The target is a DUF1993 domain-containing protein from Alphaproteobacteria. Its binding site combines aromatic side chains on helices, hydrophobic stretches of strand, and loops bearing both greasy and charged groups.

Target sequence: MTVSLYSVAVPPMLQILSATSGLLTKARAFCAEQGVAEAELAEIRLAPDMWPFSWQVRACTTYSASAVQALESGRHAPDFCDVPADFDVLDGMVADAIAVLRGVSPEVIDAAADKNVLYTIQDFGMNFTGADFITSFTLPSFHFHAAMVYAILRNQGLTIGKRDFLGRVLRKA

The starting design, a 66-residue minibinder with three helices: MSELPPLSDSDFREFISAVIFDASFGGLERLLARNGVDIPEDAPFTNADYRRAIDLFFEAYRRSRR

All structures and binding effects here are model predictions, not experimental findings. Each mutant is built on, and compared with, the running best, initially the starting design. Mutations always refer to the binder.

## Helices 1 and 3

What does V19D/I20W/R51N do? V19 touches target F80, I20 nestles among target Y119, I121, F124, M126 and F137, and R51 contacts the target's F80–D82 loop. Predicted affinity decreases sharply, and no reliable pose emerges. Burying a charge, crowding a hydrophobic patch and removing a salt bridge could each contribute.

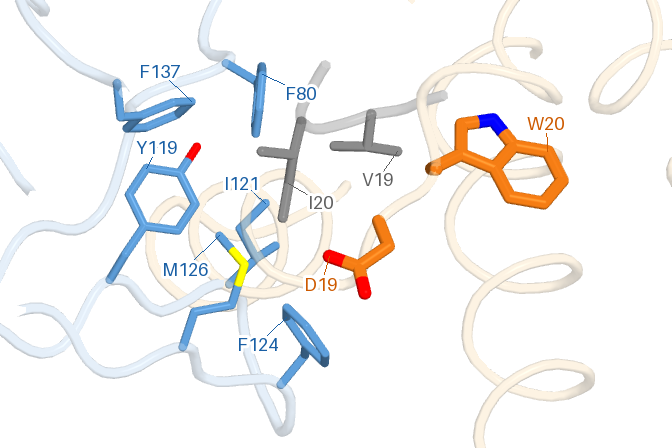
I20W and V19D, overlaid on the earlier pose, near target F80, I121 and F124, with old side chains gray, new ones orange and target residues blue. Dashes in these pictures mark polar contacts in a single prediction; a bond that most other predictions lack is treated as absent in the text.

## Positions 51 and 54

How does R51K/I54S fare? Both original residues lie against target F80, and R51 forms a salt bridge with target D82. Predicted affinity decreases. Lysine keeps the charge but finds no steady partner, serine only grazes target Q122, and binder V19 leaves F80. Uncovering that ring is probably costly.

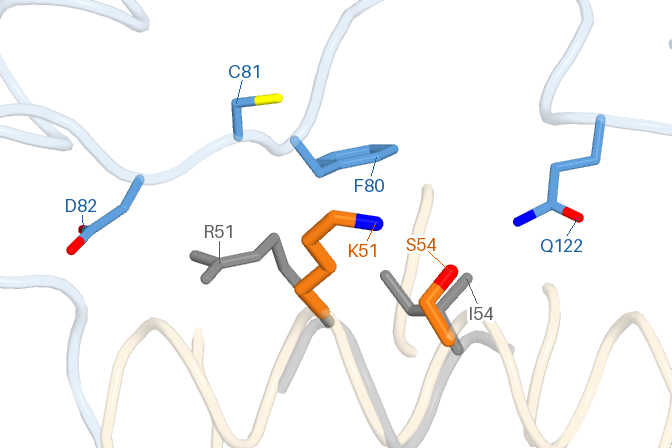
R51K and I54S beside target F80, C81, D82 and Q122.

## Positions 24, 25 and 58

What about S24M/F25R/F58L? Loop residue S24 skims target D49–W51; F25, on helix 2, contacts target R45, D49, W51, P52 and W55; F58 covers target I121, Q122 and F124. Predicted affinity falls steeply. No dependable pose is found, perhaps because two broad aromatic contacts disappear together.

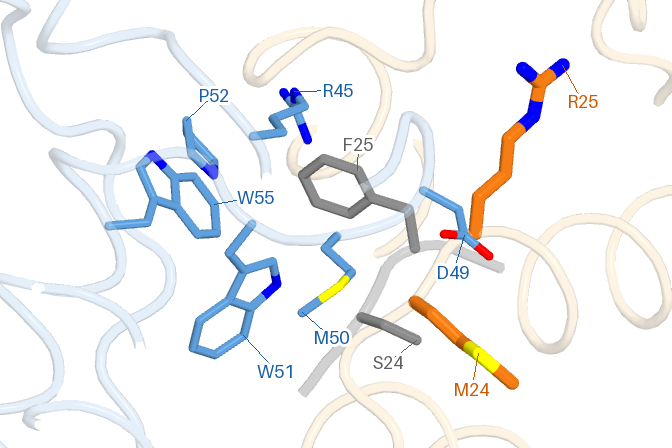
F25R and S24M near target R45, D49, W51 and W55.

## Positions 21 and 62

What follows from F21W/R62I? F21 rests on target M126 and F137, while R62 hydrogen-bonds to target Q122 and pairs with target D123. The result is a large decrease in predicted affinity. Tryptophan keeps both partners, but isoleucine cannot make arginine's polar bonds, and binder D55 also releases Q122. Those losses may outweigh new contacts elsewhere.

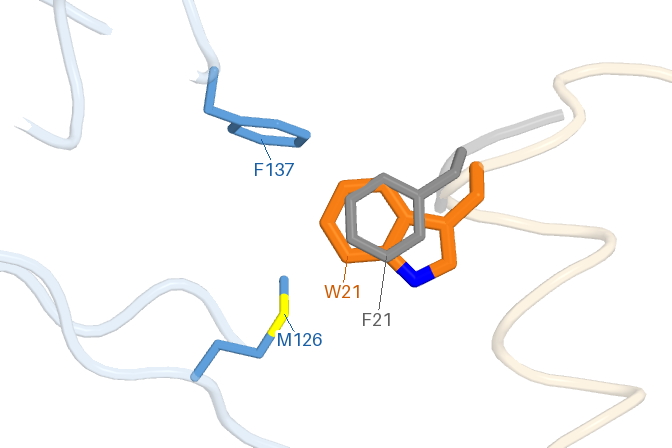
F21W beside target M126 and F137.

## Positions 16, 50 and 55

How does I16L/Y50M/D55H compare? I16 touches target F124, Y50 spans target W51, W55 and F80, and D55 hydrogen-bonds to target Q122. Predicted affinity decreases. Leucine preserves its contact, but methionine reaches only W55 and histidine has no lasting partner, making those two the likelier causes.

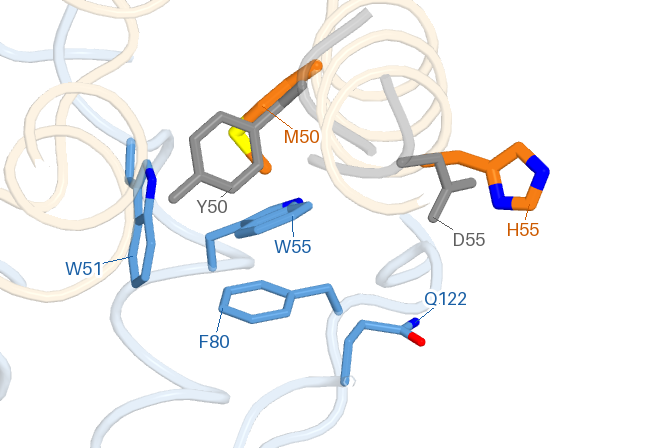
Y50M and D55H with target W51, W55, F80 and Q122.

## A loop alanine and an aspartate

What happens with A23I/D55Q? A23 sits against target W51, and D55 bonds to target Q122. Predicted affinity goes down. Isoleucine contacts target F144 and H145 instead, binder F25 slips off target P52, and glutamine misses Q122. The added bulk may displace the loop.

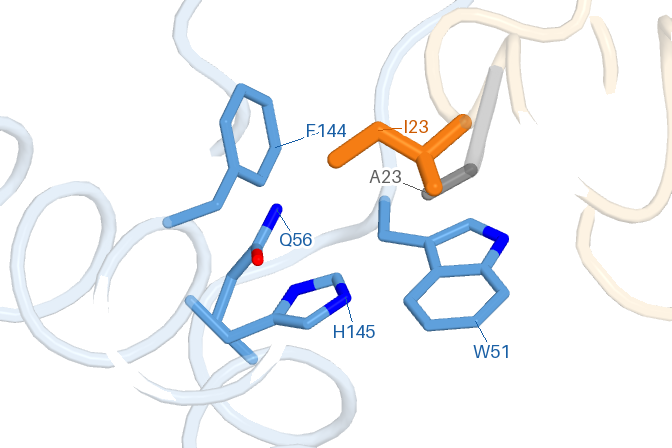
A23I near target W51, F144 and H145.

## Three aromatic positions

Where does F25W/Y50L/F58L lead? F25 and Y50 share target W51 and W55, Y50 also reaches target F80, and F58 meets target I121, Q122 and F124. Predicted affinity drops substantially. Tryptophan retains only target D49, while the leucines lose F80 and F124, respectively. Shape seems to matter beyond hydrophobicity alone.

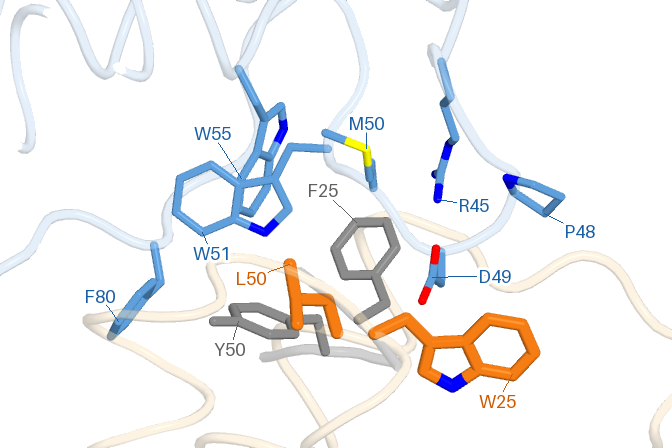
F25W and Y50L with target D49, W51, W55 and F80.

## Two phenylalanines

What is the effect of F21L/F45Y? F21 contacts target M126 and F137, and loop residue F45 makes a backbone hydrogen bond to target R45. Predicted affinity is lower. Tyrosine keeps that bond, but leucine loses both contacts, probably because it is too short.

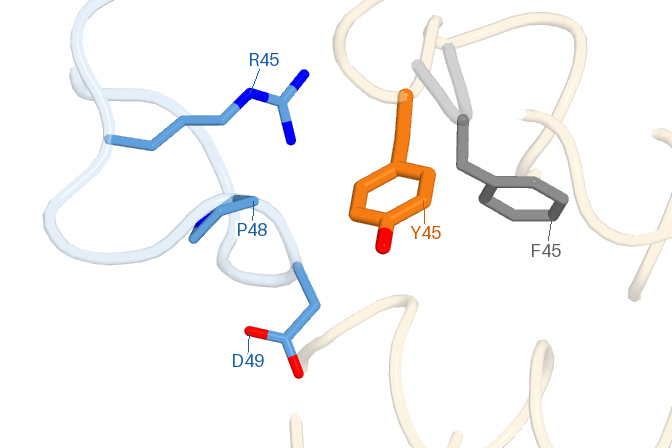
F45Y near target R45, P48 and D49.

## Along helix 3

What comes of N47D/F58N? N47 leans on target W55, and F58 on target I121, Q122 and F124. A large decrease in predicted affinity follows, without a trustworthy pose. A charge beside tryptophan and a small polar group on a greasy patch are both plausible liabilities.

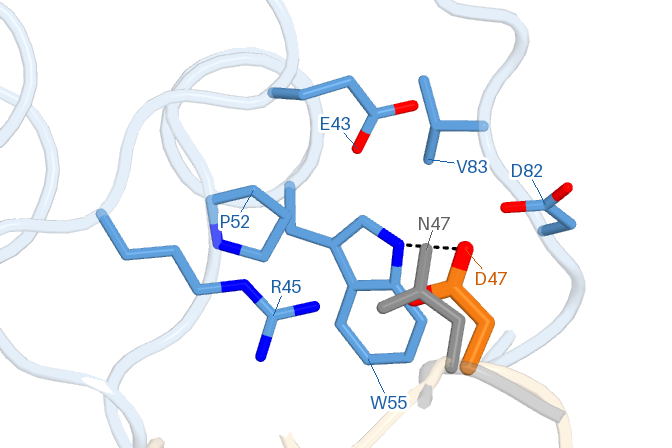
N47D near target R45, P52, W55 and D82.

## Two charged residues

How does D55S/R62Q do? Both original residues hydrogen-bond to target Q122, and R62 pairs with target D123. Predicted affinity decreases. Serine makes no steady contact, glutamine merely brushes Q122, and binder F58 loses target F124. These polar bonds may hold helix 3 in place.

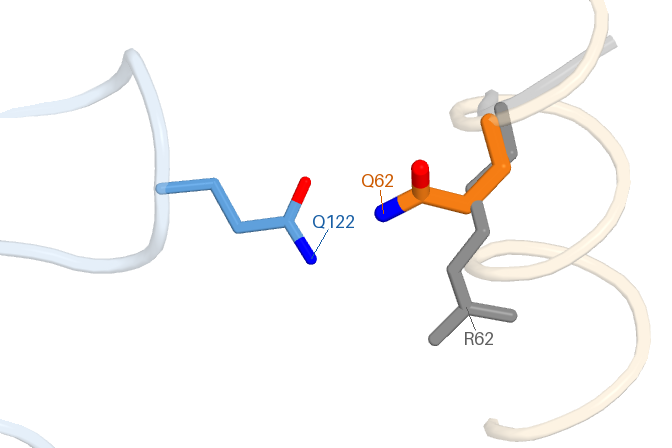
R62Q beside target Q122, with the old binder overlaid on the new pose.

## Positions 50 and 54

What changes with Y50I/I54M? Both original residues touch target F80, and Y50 also meets target W51 and W55. The mutant's predicted affinity decreases. Methionine stays on F80, but isoleucine keeps only W55. Like methionine and leucine at position 50, it apparently cannot bridge W55 and F80.

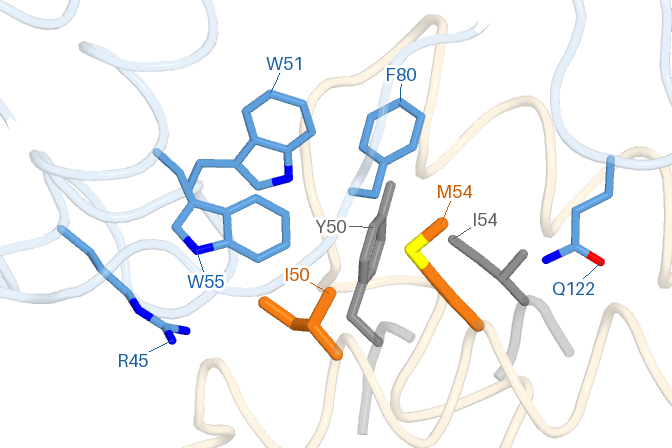
Y50I and I54M with target W51, W55 and F80.

## A serine and a tyrosine

What does S24G/Y50F bring? S24 lightly touches target D49–W51, while Y50 lies against target W51, W55 and F80. Predicted affinity increases, making this the running best. Phenylalanine gives up W51 but still bridges W55 and F80, and glycine contacts the target as lightly as serine did. The contacts don't explain the gain; shedding a hydroxyl or freeing the loop might.

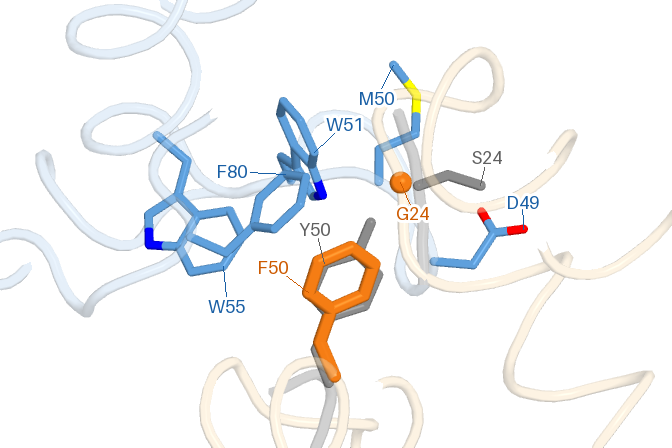
Y50F and S24G with target D49, W51, W55 and F80.

## The start of helix 2

What about A23G/F25L? A23 now contacts target W51 and F144, and F25 spreads across target R45 and D49–P52. Predicted affinity decreases. Glycine makes only glancing contacts, while leucine keeps a backbone bond to D49 but packs against W51 alone, probably covering too little surface.

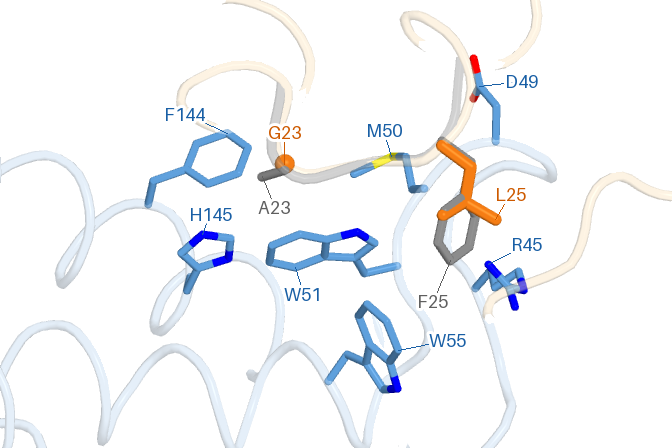
F25L and A23G near target D49, W51, F144 and H145.

## Positions 23 and 47

How does A23G/N47P fare? A23 touches target W51 and F144, and N47 touches target W55. Here predicted affinity increases, and both mutations join the running best. Proline stays on W55 and may steady the start of helix 3. New bonds link binder G24 to target W51, binder R30 to target D49, and binder R51 to target F80's backbone. Since A23G appears here too, F25L looks responsible for the previous decrease.

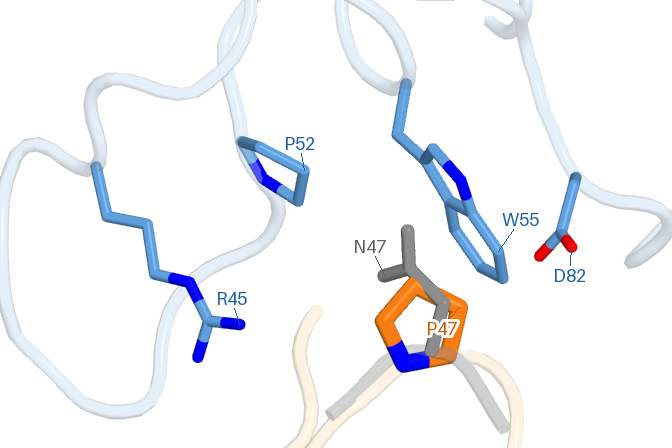
N47P near target R45, P52, W55 and D82.

## A loop and the tail

What does A43R/P44L/R65K do? Loop residue P44 just brushes target R45, while A43 and R65 have no steady partners. Predicted affinity rises, and all three are carried forward. Leucine packs against target R45 and P48, whereas the other two remain unengaged. That added nonpolar contact is a plausible cause, though it is not tested alone.

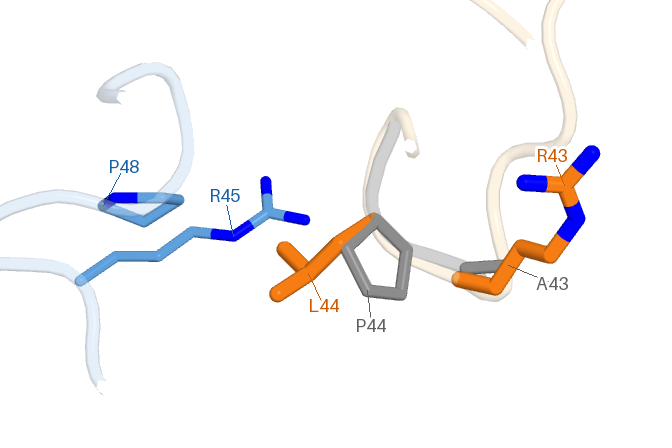
P44L and A43R beside target R45 and P48.

## Positions 17 and 56

What happens with S17D/L56A? Neither helical residue consistently touches the target. Predicted affinity is essentially unchanged, and the running best stands. The replacements also stay clear of the interface, which likely explains the tolerance.

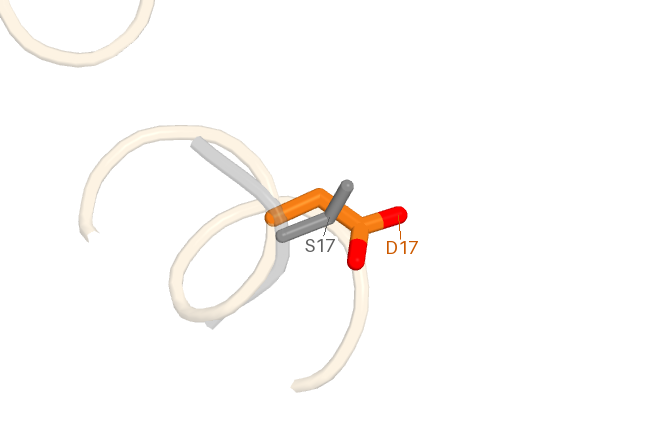
S17D, with no target residue close enough to draw.

## Neighboring arginines

How does R51V/R52E compare? R51 packs against target F80, bonds to its backbone and pairs with target D82; R52 has no steady partner. Predicted affinity declines. Valine still touches F80 but makes neither polar bond, a likely cause. Glutamate makes no lasting contact, though it adds negative charge in D82's neighborhood.

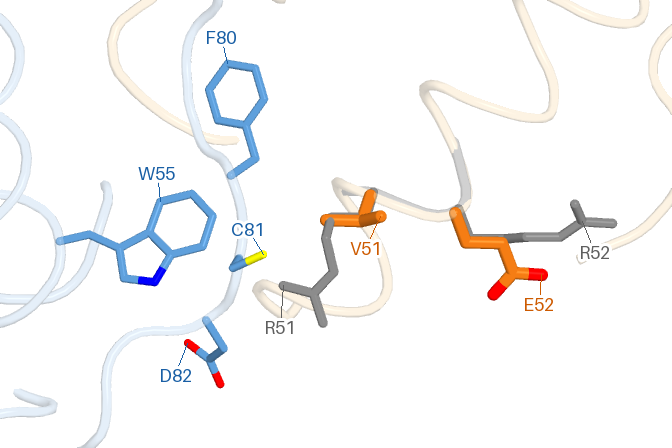
R51V and R52E near target W55, F80, C81 and D82.

## Positions 29, 51 and 58

What follows from E29Y/R51Y/F58L? E29 grazes target D49, R51 grips target F80 and D82, and F58 covers target I121, Q122 and F124. Predicted affinity decreases greatly. Binder Y29 finds no partner, and binder Y51 contacts target W55, F80 and C81 but lacks the salt bridge. Leucine keeps only Q122, and binder I20 loses F124, suggesting a loosened hydrophobic patch.

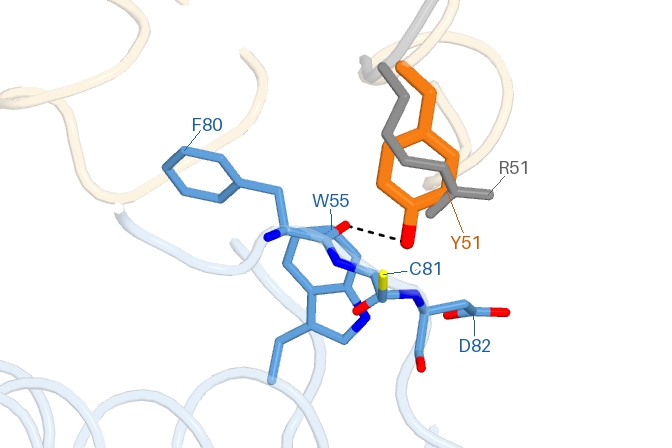
R51Y with target W55, F80, C81 and D82.

## What this target wants

The best design overall carries A23G/S24G/A43R/P44L/N47P/Y50F/R65K. Its modelled interface is confident, and its predicted affinity is far above that of the starting design.

Final sequence: MSELPPLSDSDFREFISAVIFDGGFGGLERLLARNGVDIPEDRLFTPADFRRAIDLFFEAYRRSKR

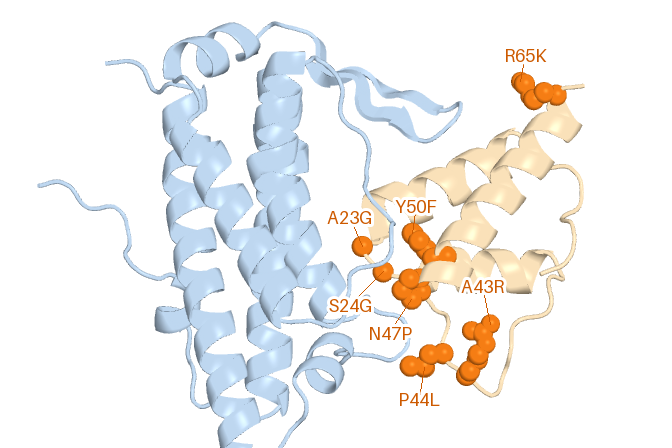
The final complex, with the target pale blue, the binder pale orange and mutated side chains as orange spheres.

The predictions favor phenylalanine at three binder positions: 25 against target W51 and P52, 50 between target W55 and F80, and 58 on target I121 and F124. Binder I20 and F21 extend the hydrophobic cover to target M126 and F137, while V19 and I54 flank target F80.

Around this core, they favor keeping binder R51 for target D82, and binder D55 and R62 for target Q122 and D123. Glycines at binder positions 23 and 24, leucine at 44 and proline at 47 accompany the predicted gains, while 17 and 56 appear tolerant.

Because mutations come in groups, individual roles remain inferences. Still, the predictions argue against replacing the central rings with aliphatic or polar side chains, enlarging binder F25, putting charges against hydrophobic patches, or giving up the salt bridges.